Q: The target is a DUF86 domain-containing protein from Muribaculum: MREAIRDRERLLHIDEAIERLLDGSKSRIDEIREGSLEYYGIVKLLEIIGEAVYKLTSDFRDSHAETPWRQIERMRHVLVHGYYTVRYDFIKEVIETDIPILKSQIQKYLSEFD

The starting minibinder is: MSLEEIDKYIRREVDKIVKEEGKKHKKLRKKYGPEKVTAPGLIVKVLEKAEELVKEVLEELKKEQ

Computed backbone of the complex, before any changes:
């Protein structure tokens, strides 16, 4: 019961971070430059998502395996510690393709608590 | 080999890794779909290969000493 409440809270944090990410980048994604304030805001929001994913219980993540939790969590580490490896076109693809899929999954999972 | 030459080499080799993995990623994503082949996965794979490269370079420098 307490773990389920915490998982719901983490899903809400993920959903909020996704909304901020999409609002801040939607029609401007091709105009944002590496090293800009907007770029670092995007990276920070992706880090927030990855941290919230890390804090989900293993029981929850194991029962919702269609979501690539470990890749999202691991991506957070790469965004912090990369060796010239993180390119904006990779981040753009995350936002344009993977984030909408994640949003749909998170919304579905949140409805399970209702 | 100077530190500048080593850094330049690593940057070139990382750029090759990025290009190679990006091409593989595009092919795999078309074949299996975005739910199975993800951009977070690409980002992680590129770092893993870059880490392997750095380890190989460091081992080679140890042999030269």
């Amino acid at each position: 019961m307490r773990e389920a409440i915490r998982d719901r809270e983490r899903l809400l944090h993920i959903d909020e971070a996704i909304e901020r990410l999409l609002d801040g980048s939607k029609s401007r994604i091709d105009e944002i430059r590496e090293g800009s304030l907007e770029y670092y805001g995007i990276v920070k929001l992706l880090e927030i998502i990855g941290e919230a994913v890390y804090k989900l219980t293993s029981d929850f993540r194991d029962s919702h395996a269609e979501t690539p939790w470990r890749q999202i969590e691991r991506m957070r580490h790469v965004l912090v510690h990369g060796y010239y490896t993180v390119r904006y076109d990779f981040i753009k693809e995350v936002i344009e393709t993977d984030i909408p899929i994640l949003k749909s999954q998170i919304q579905k999972y949140l409805s399970e608590f209702d | 080999m100077s530190l500048e030459e080593i850094d330049k080499y690593i940057r070139r080799e990382v750029d090759k890794i990025v290009k190679e993995e990006g091409k593989k990623h595009k092919k795999l994503r078309k074949k299996y779909g975005p739910e199975k082949v993800t951009a977070p996965g690409l980002i992680v794979k590129v770092l893993e290969k870059a880490e392997e490269l750095v380890k190989e370079v460091l081992e080679e420098l140890k042999k030269e000493q």

How does it sit?

A: Its first helix runs past the target's Tyr84, Arg87, Phe90 and Glu93. A loop reaches Gln71 and Ile101, and the second helix covers a greasy patch of Met75, Val78, Phe90 and Val94. Throughout, residues numbered above 70 are the target's and the rest are the binder's. All structures and outcomes here are computed, not measured, and real binding may differ.

Q: His25 hydrogen-bonds to Glu93, Arg29 forms salt bridges with Glu93 and Asp98, and Leu42 rests on Phe90. Claim: His25 to Gln, Arg29 to Gly and Leu42 to Thr improve predicted binding. Agree?

A: Disagree; it ranks far worse, with no reliable pose. Losing charge pairing and greasy contact together probably costs too much.

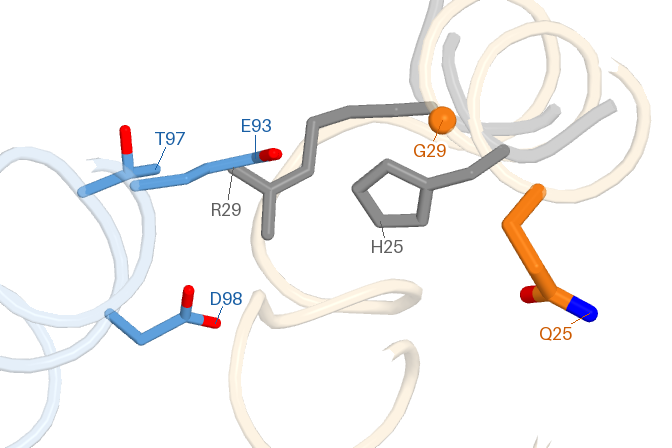
Arg29 to Gly and His25 to Gln, overlaid on the earlier pose near Glu93, Thr97 and Asp98, with old side chains gray, new ones orange and target residues blue. These views use one predicted model apiece and draw its polar contacts as dashes; a bond that most other predictions lack is treated as absent in the text.

Q: Leu42 touches Phe90, while Glu51 has no steady partner. Do Leu42 to Phe and Glu51 to Leu make a better predicted binder?

A: No, a far poorer one, which the model cannot place confidently. A rigid ring may not fit against Phe90.

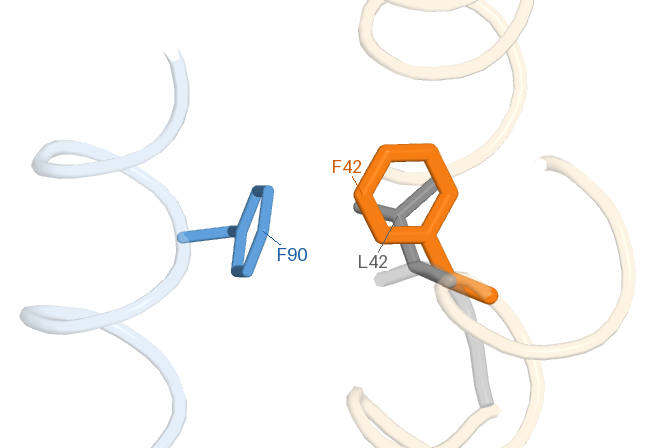
Leu42 to Phe beside Phe90.

Q: Leu42 and Val46 meet Phe90, Val46 also meets Thr85, and Leu47 meets Val78. True or false: changing all three to Ile favors predicted binding.

A: False; it strongly disfavors it, leaving the pose uncertain. All stay greasy, so shape probably matters too.

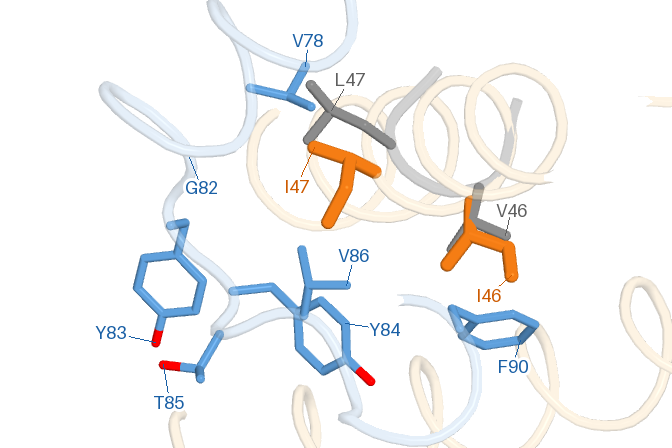
Leu47 to Ile and Val46 to Ile near Val78, Thr85 and Phe90.

Q: Gly41 grazes Gln71, and Val44 leans on Arg74. Are Gly41 to Pro and Val44 to Ser a predicted upgrade?

A: No, a large downgrade, without a dependable pose. Proline could strain the helix, and serine offers less packing surface.

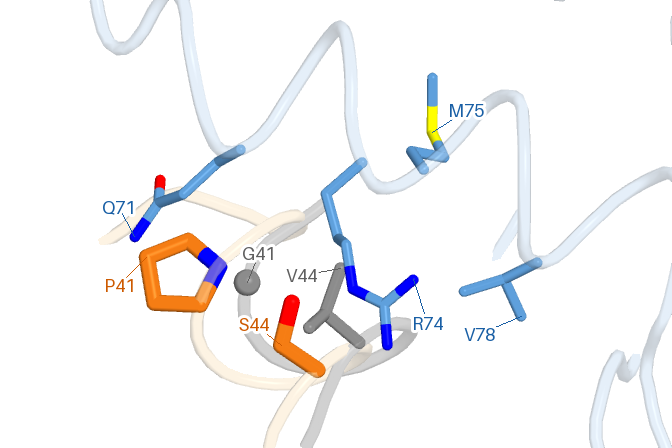
Val44 to Ser and Gly41 to Pro, overlaid on the earlier pose near Gln71 and Arg74.

Q: Arg11 lies on Tyr84, Arg12 has no steady contact, and Leu47 touches Val78. Claim: Arg11 to Lys, Arg12 to Lys and Leu47 to His improve predicted binding.

A: Agree, and this becomes the best design so far. His47 keeps Val78 and hydrogen-bonds to Thr85, Lys11 touches Tyr83 and Tyr84, and Ile10 reaches Tyr84. The broader contact may help, though no substitution can take sole credit.

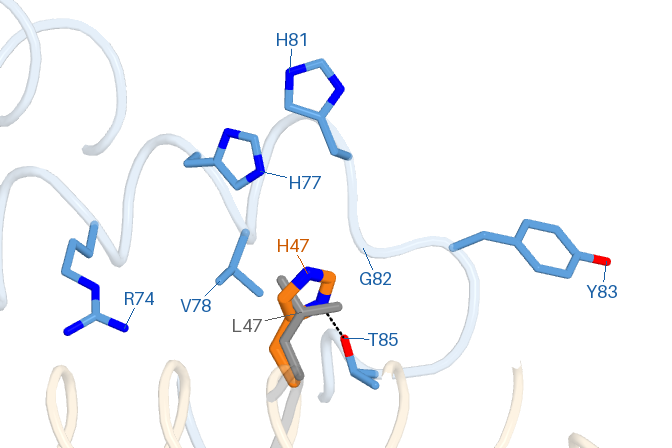
Leu47 to His near Val78 and Thr85.

Q: Thr38 hydrogen-bonds to Gln71, Val44 meets Arg74, and His47 contacts Val78 and Thr85. Do Thr38 to Glu, Val44 to Asp and His47 to Phe beat the best design so far?

A: No, predicted binding is far poorer and the placement unreliable. The new acids may sit badly at the edge of the greasy patch.

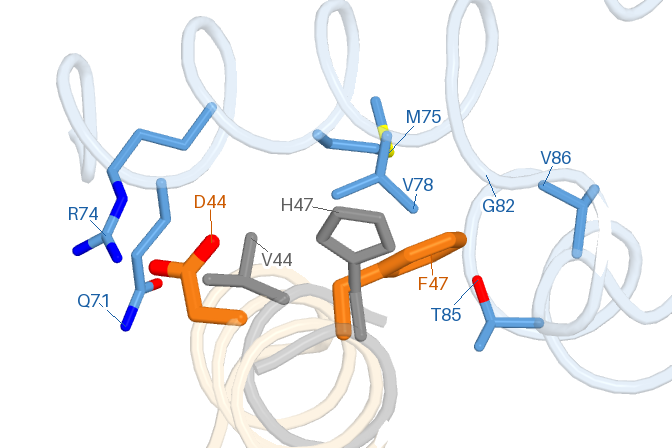
His47 to Phe and Val44 to Asp, overlaid on the earlier pose near Arg74, Val78 and Thr85.

Q: Thr38 and Gly41 sit by Gln71, and His47 bonds to Thr85. True or false: Thr38 to Asn, Gly41 to Asn and His47 to Leu favor predicted binding.

A: False; it falls sharply, and no pose is convincing. Leu47 was tolerated at the start, so suspicion falls on the asparagines, perhaps crowding Gln71.

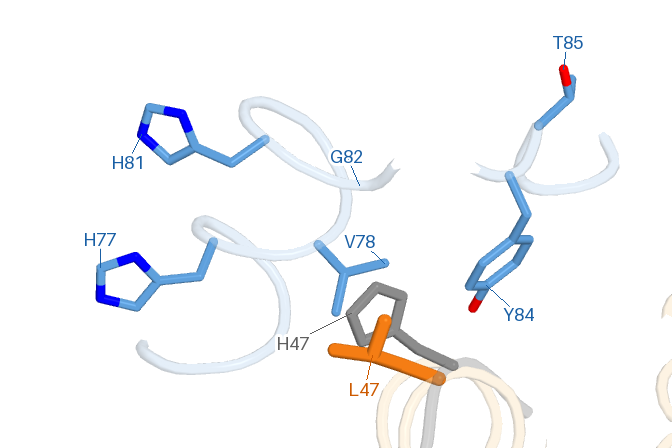
His47 to Leu near Val78 and Thr85.

Q: Val18 touches Arg87 and Phe90, and Glu48 pairs with Arg74. Are Val18 to Tyr and Glu48 to Lys an upgrade?

A: No, a predicted downgrade. Tyr18 keeps both neighbors, but Lys48 loses the salt bridge, plausibly the main cost. Ile43 gains Val86, while contacts with Tyr83, Tyr84 and Thr85 slip.

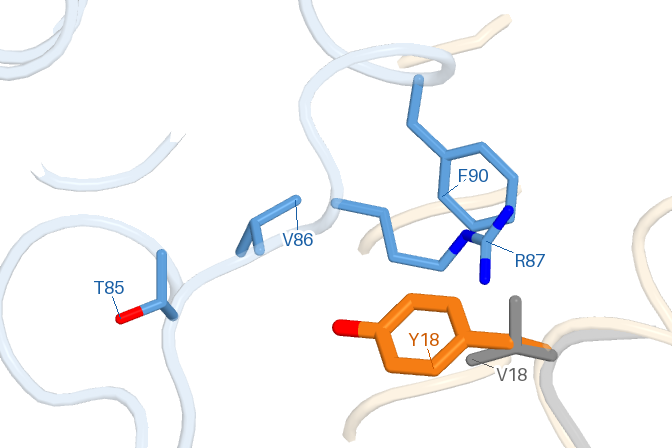
Val18 to Tyr beside Arg87 and Phe90.

Q: Asp15 pairs with Arg87, and Leu42 rests on Phe90. Claim: Asp15 to Lys with Leu42 to Val is predicted to bind better.

A: Disagree; it ranks worse. Val42 still reaches Phe90, but Lys15 has no partner, and the first helix loses contacts with Tyr83 and Tyr84. The salt bridge may have steadied that end.

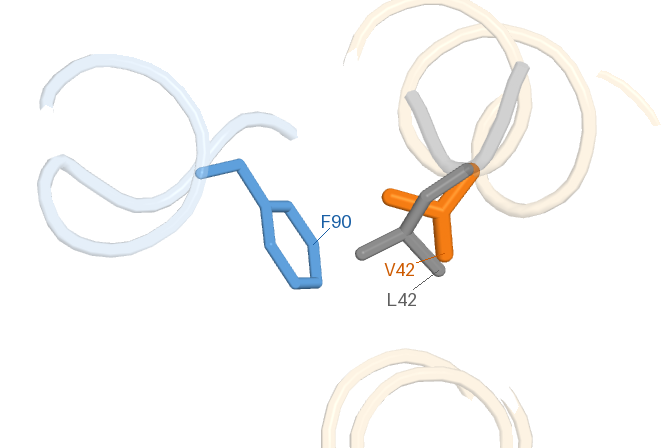
Leu42 to Val beside Phe90.

Q: Lys11 touches Tyr83 and Tyr84, Ala39 nestles against Glu93 and Val94, and His47 bonds to Thr85. Do Lys11 to Glu, Ala39 to Gly and His47 to Leu give a better binder?

A: No, a poorer one in the prediction. Glu11 leaves the tyrosines, Gly39 retains only its backbone bond to Asp98, and Leu47 only Val78. Pro40 gains Ile72, but the thinner packing elsewhere probably outweighs that.

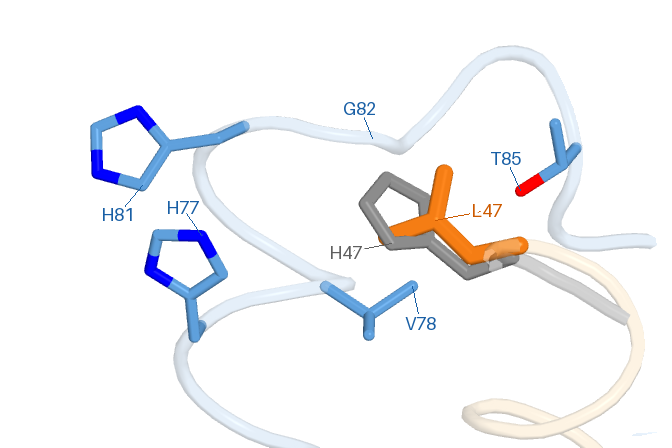
His47 to Leu near Val78 and Thr85.

Q: His47 contacts Val78 and Thr85, and Val54 touches Tyr84. True or false: His47 to Asp with Val54 to Phe favors predicted binding.

A: False; it is about unchanged, so neither is kept. Asp47 touches Val78 without bonding to Thr85, and Phe54 shifts to Tyr83. Either that bond is dispensable or new contacts, such as Asp7 with Tyr83, offset it.

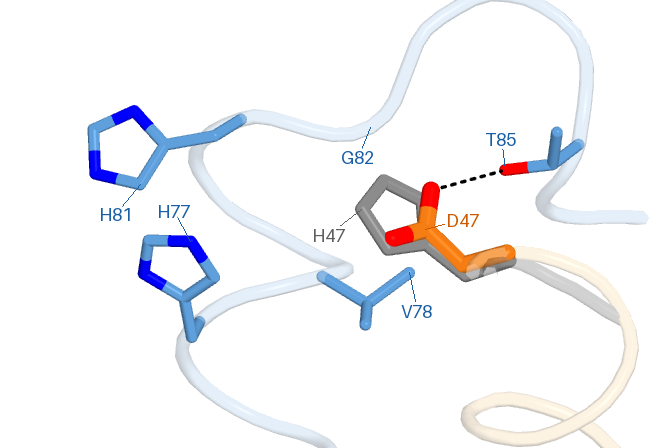
His47 to Asp near Val78 and Thr85.

Q: Ile6 makes no steady contact, and His47 still meets Val78 and Thr85. Are Ile6 to Leu and His47 to Trp an upgrade?

A: Yes, a predicted upgrade, and both carry forward. Trp47 spreads over His77, Val78 and Gly82, while Ala50 and Glu51 take over contact with Tyr84 from Asp7 and Ile10. Leu6 stays off the target, so the broad ring is the likelier cause.

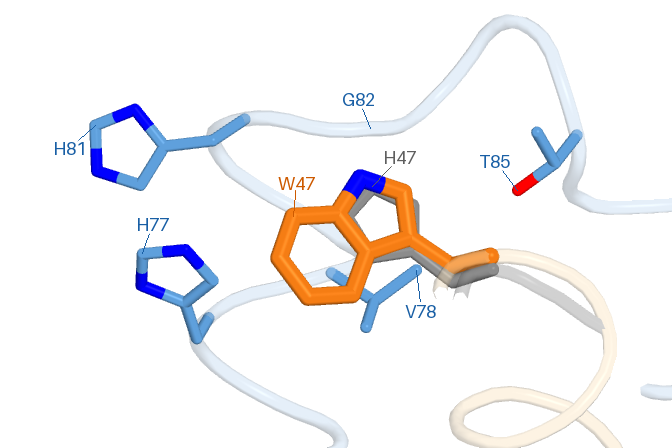
His47 to Trp against His77, Val78 and Gly82.

Q: Arg29 pairs with Glu93 and Asp98, and Leu42 meets Phe90. Claim: Arg29 to Glu with Leu42 to Ser improves predicted binding.

A: Disagree; it is far worse, with no trustworthy pose. Glutamate would face like charges, and serine would leave Phe90 poorly covered.

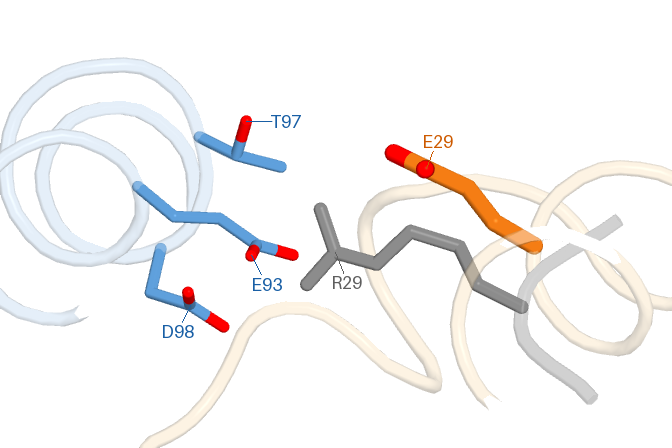
Arg29 to Glu, overlaid on the earlier pose near Glu93, Thr97 and Asp98.

Q: Ala39 sits against Glu93 and Val94, Leu42 against Phe90, and Glu51 bonds to Tyr84. Do Ala39 to Val, Leu42 to Ala and Glu51 to Pro make a better predicted binder?

A: No, a far poorer one, of uncertain placement. Crowding at 39, a gap at 42 and a kinked helix are all plausible causes.

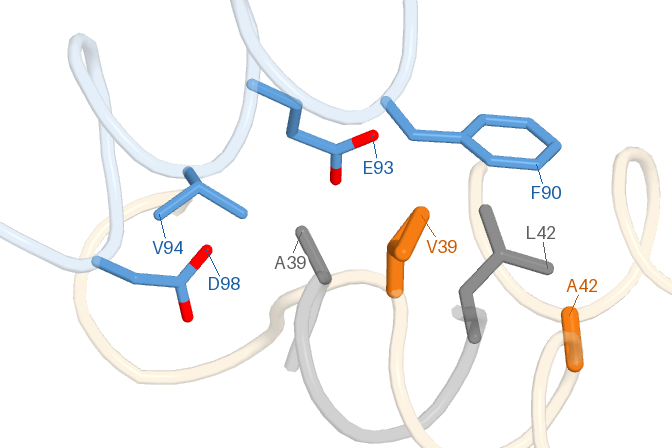
Ala39 to Val and Leu42 to Ala, overlaid on the earlier pose near Phe90, Glu93 and Val94.

Q: Val46 touches Phe90, and Ala50 touches Tyr84. True or false: Val46 to Gly with Ala50 to His favors predicted binding.

A: False; it strongly disfavors it. His50 bonds to Tyr84 and touches Thr85, but Gly46 abandons Phe90, Trp47 loses His77, and Lys19 nears the like-charged Arg87. Glycine probably leaves a hole and loosens the helix.

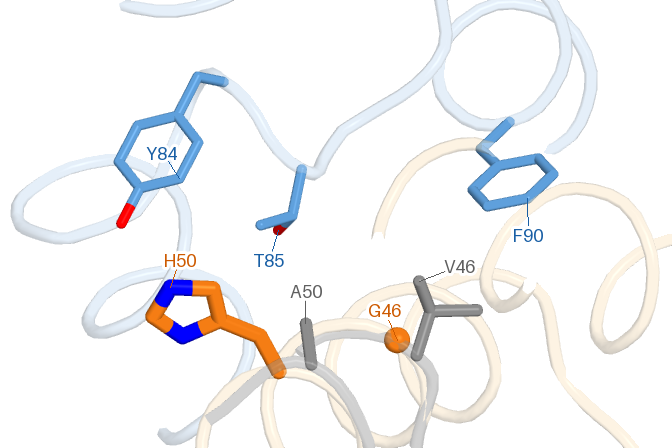
Ala50 to His and Val46 to Gly near Tyr84, Thr85 and Phe90.

Q: Val44 leans on Arg74, and Ala50 on Tyr84. Are Val44 to Leu and Ala50 to Met an upgrade?

A: No, a predicted downgrade. Leu44 adds Gln71, Met50 moves to Thr85, and Lys11 and Asp15 engage Tyr84. The Glu51–Tyr84 and Arg29–Thr97 hydrogen bonds vanish, so the added bulk may shift the binder, though the contacts don't settle it.

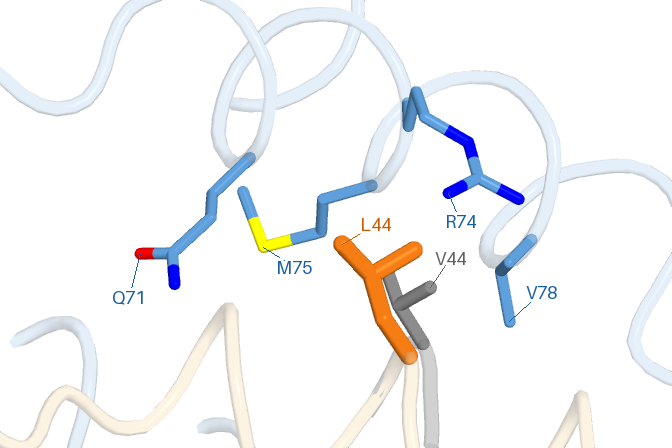
Val44 to Leu near Gln71 and Arg74.

Q: Arg29 pairs with Glu93 and Asp98, and Val46 meets Phe90. Claim: Arg29 to Leu with Val46 to Asp is predicted to bind better.

A: Disagree; it ranks far worse and finds no secure pose. Grease facing acids and charge facing an aromatic ring are both likely mismatches.

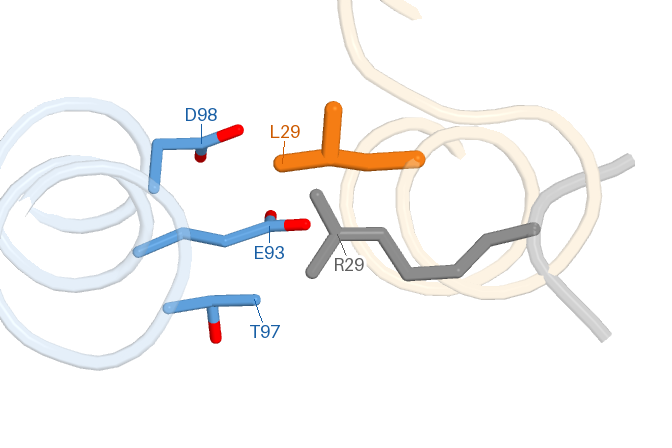
Arg29 to Leu, overlaid on the earlier pose near Glu93, Thr97 and Asp98.

Q: Pro40 sits among Gln71, Met75, Val94 and Asp98, and Glu56 has no steady partner. Do Pro40 to Ile and Glu56 to Lys give a better binder?

A: Yes, a better predicted binder, and both are kept. Ile40 retains those neighbors, adds Ile72 and hydrogen-bonds to Asp98 through its backbone NH, which proline lacks. Lys56 stays off the target, so Ile40 probably explains the gain.

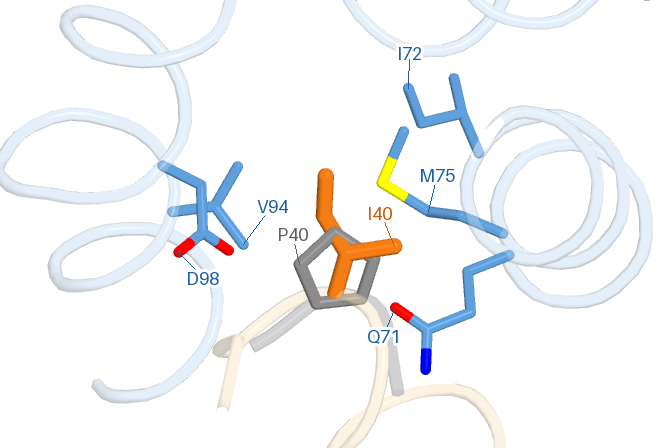
Pro40 to Ile among Gln71, Ile72, Met75, Val94 and Asp98.

Q: Which design is best overall?

A: That last one, which is predicted to bind far better than the start and has a confidently modelled interface. It carries Leu6, Lys11, Lys12, Ile40, Trp47 and Lys56: MSLEELDKYIKKEVDKIVKEEGKKHKKLRKKYGPEKVTAIGLIVKVWEKAEELVKKVLEELKKEQ

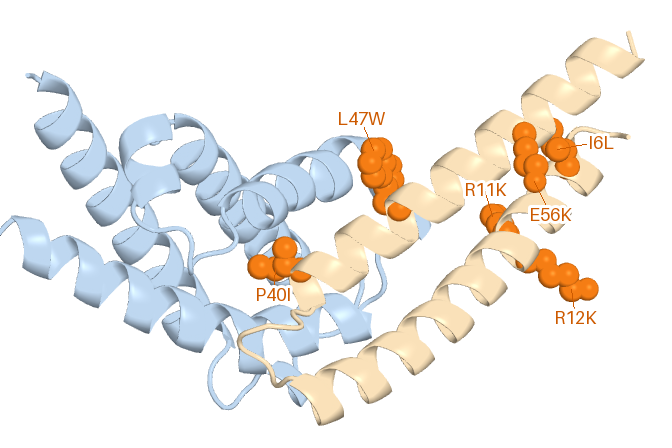
The final complex, with the target pale blue, the binder pale orange and side chains that differ from the start as orange spheres.

Q: What does this target want from a binder?

A: The predictions favor a closely fitted greasy center: Ile40 against Ile72, Met75 and Val94, with Leu42, Ile43 and Val46 around Phe90, and broad Trp47 over His77, Val78 and Gly82. Small Ala39 fits beside Val94, and its backbone, like that of Ile40, bonds to Asp98.

Around the edge they favor complementary charges: Asp15 for Arg87, Arg29 for Glu93 and Glu48 for Arg74. Thr38 hydrogen-bonds to Gln71, His25 to Glu93, and Glu51 to Tyr84, which Val14 and Ala50 also flank.

They disfavor reversing those charges, shrinking or reshaping the residues on Phe90, replacing Gly41 or Val44, and adding proline to the second helix. Since substitutions always came in groups, each preference for a single position remains an inference.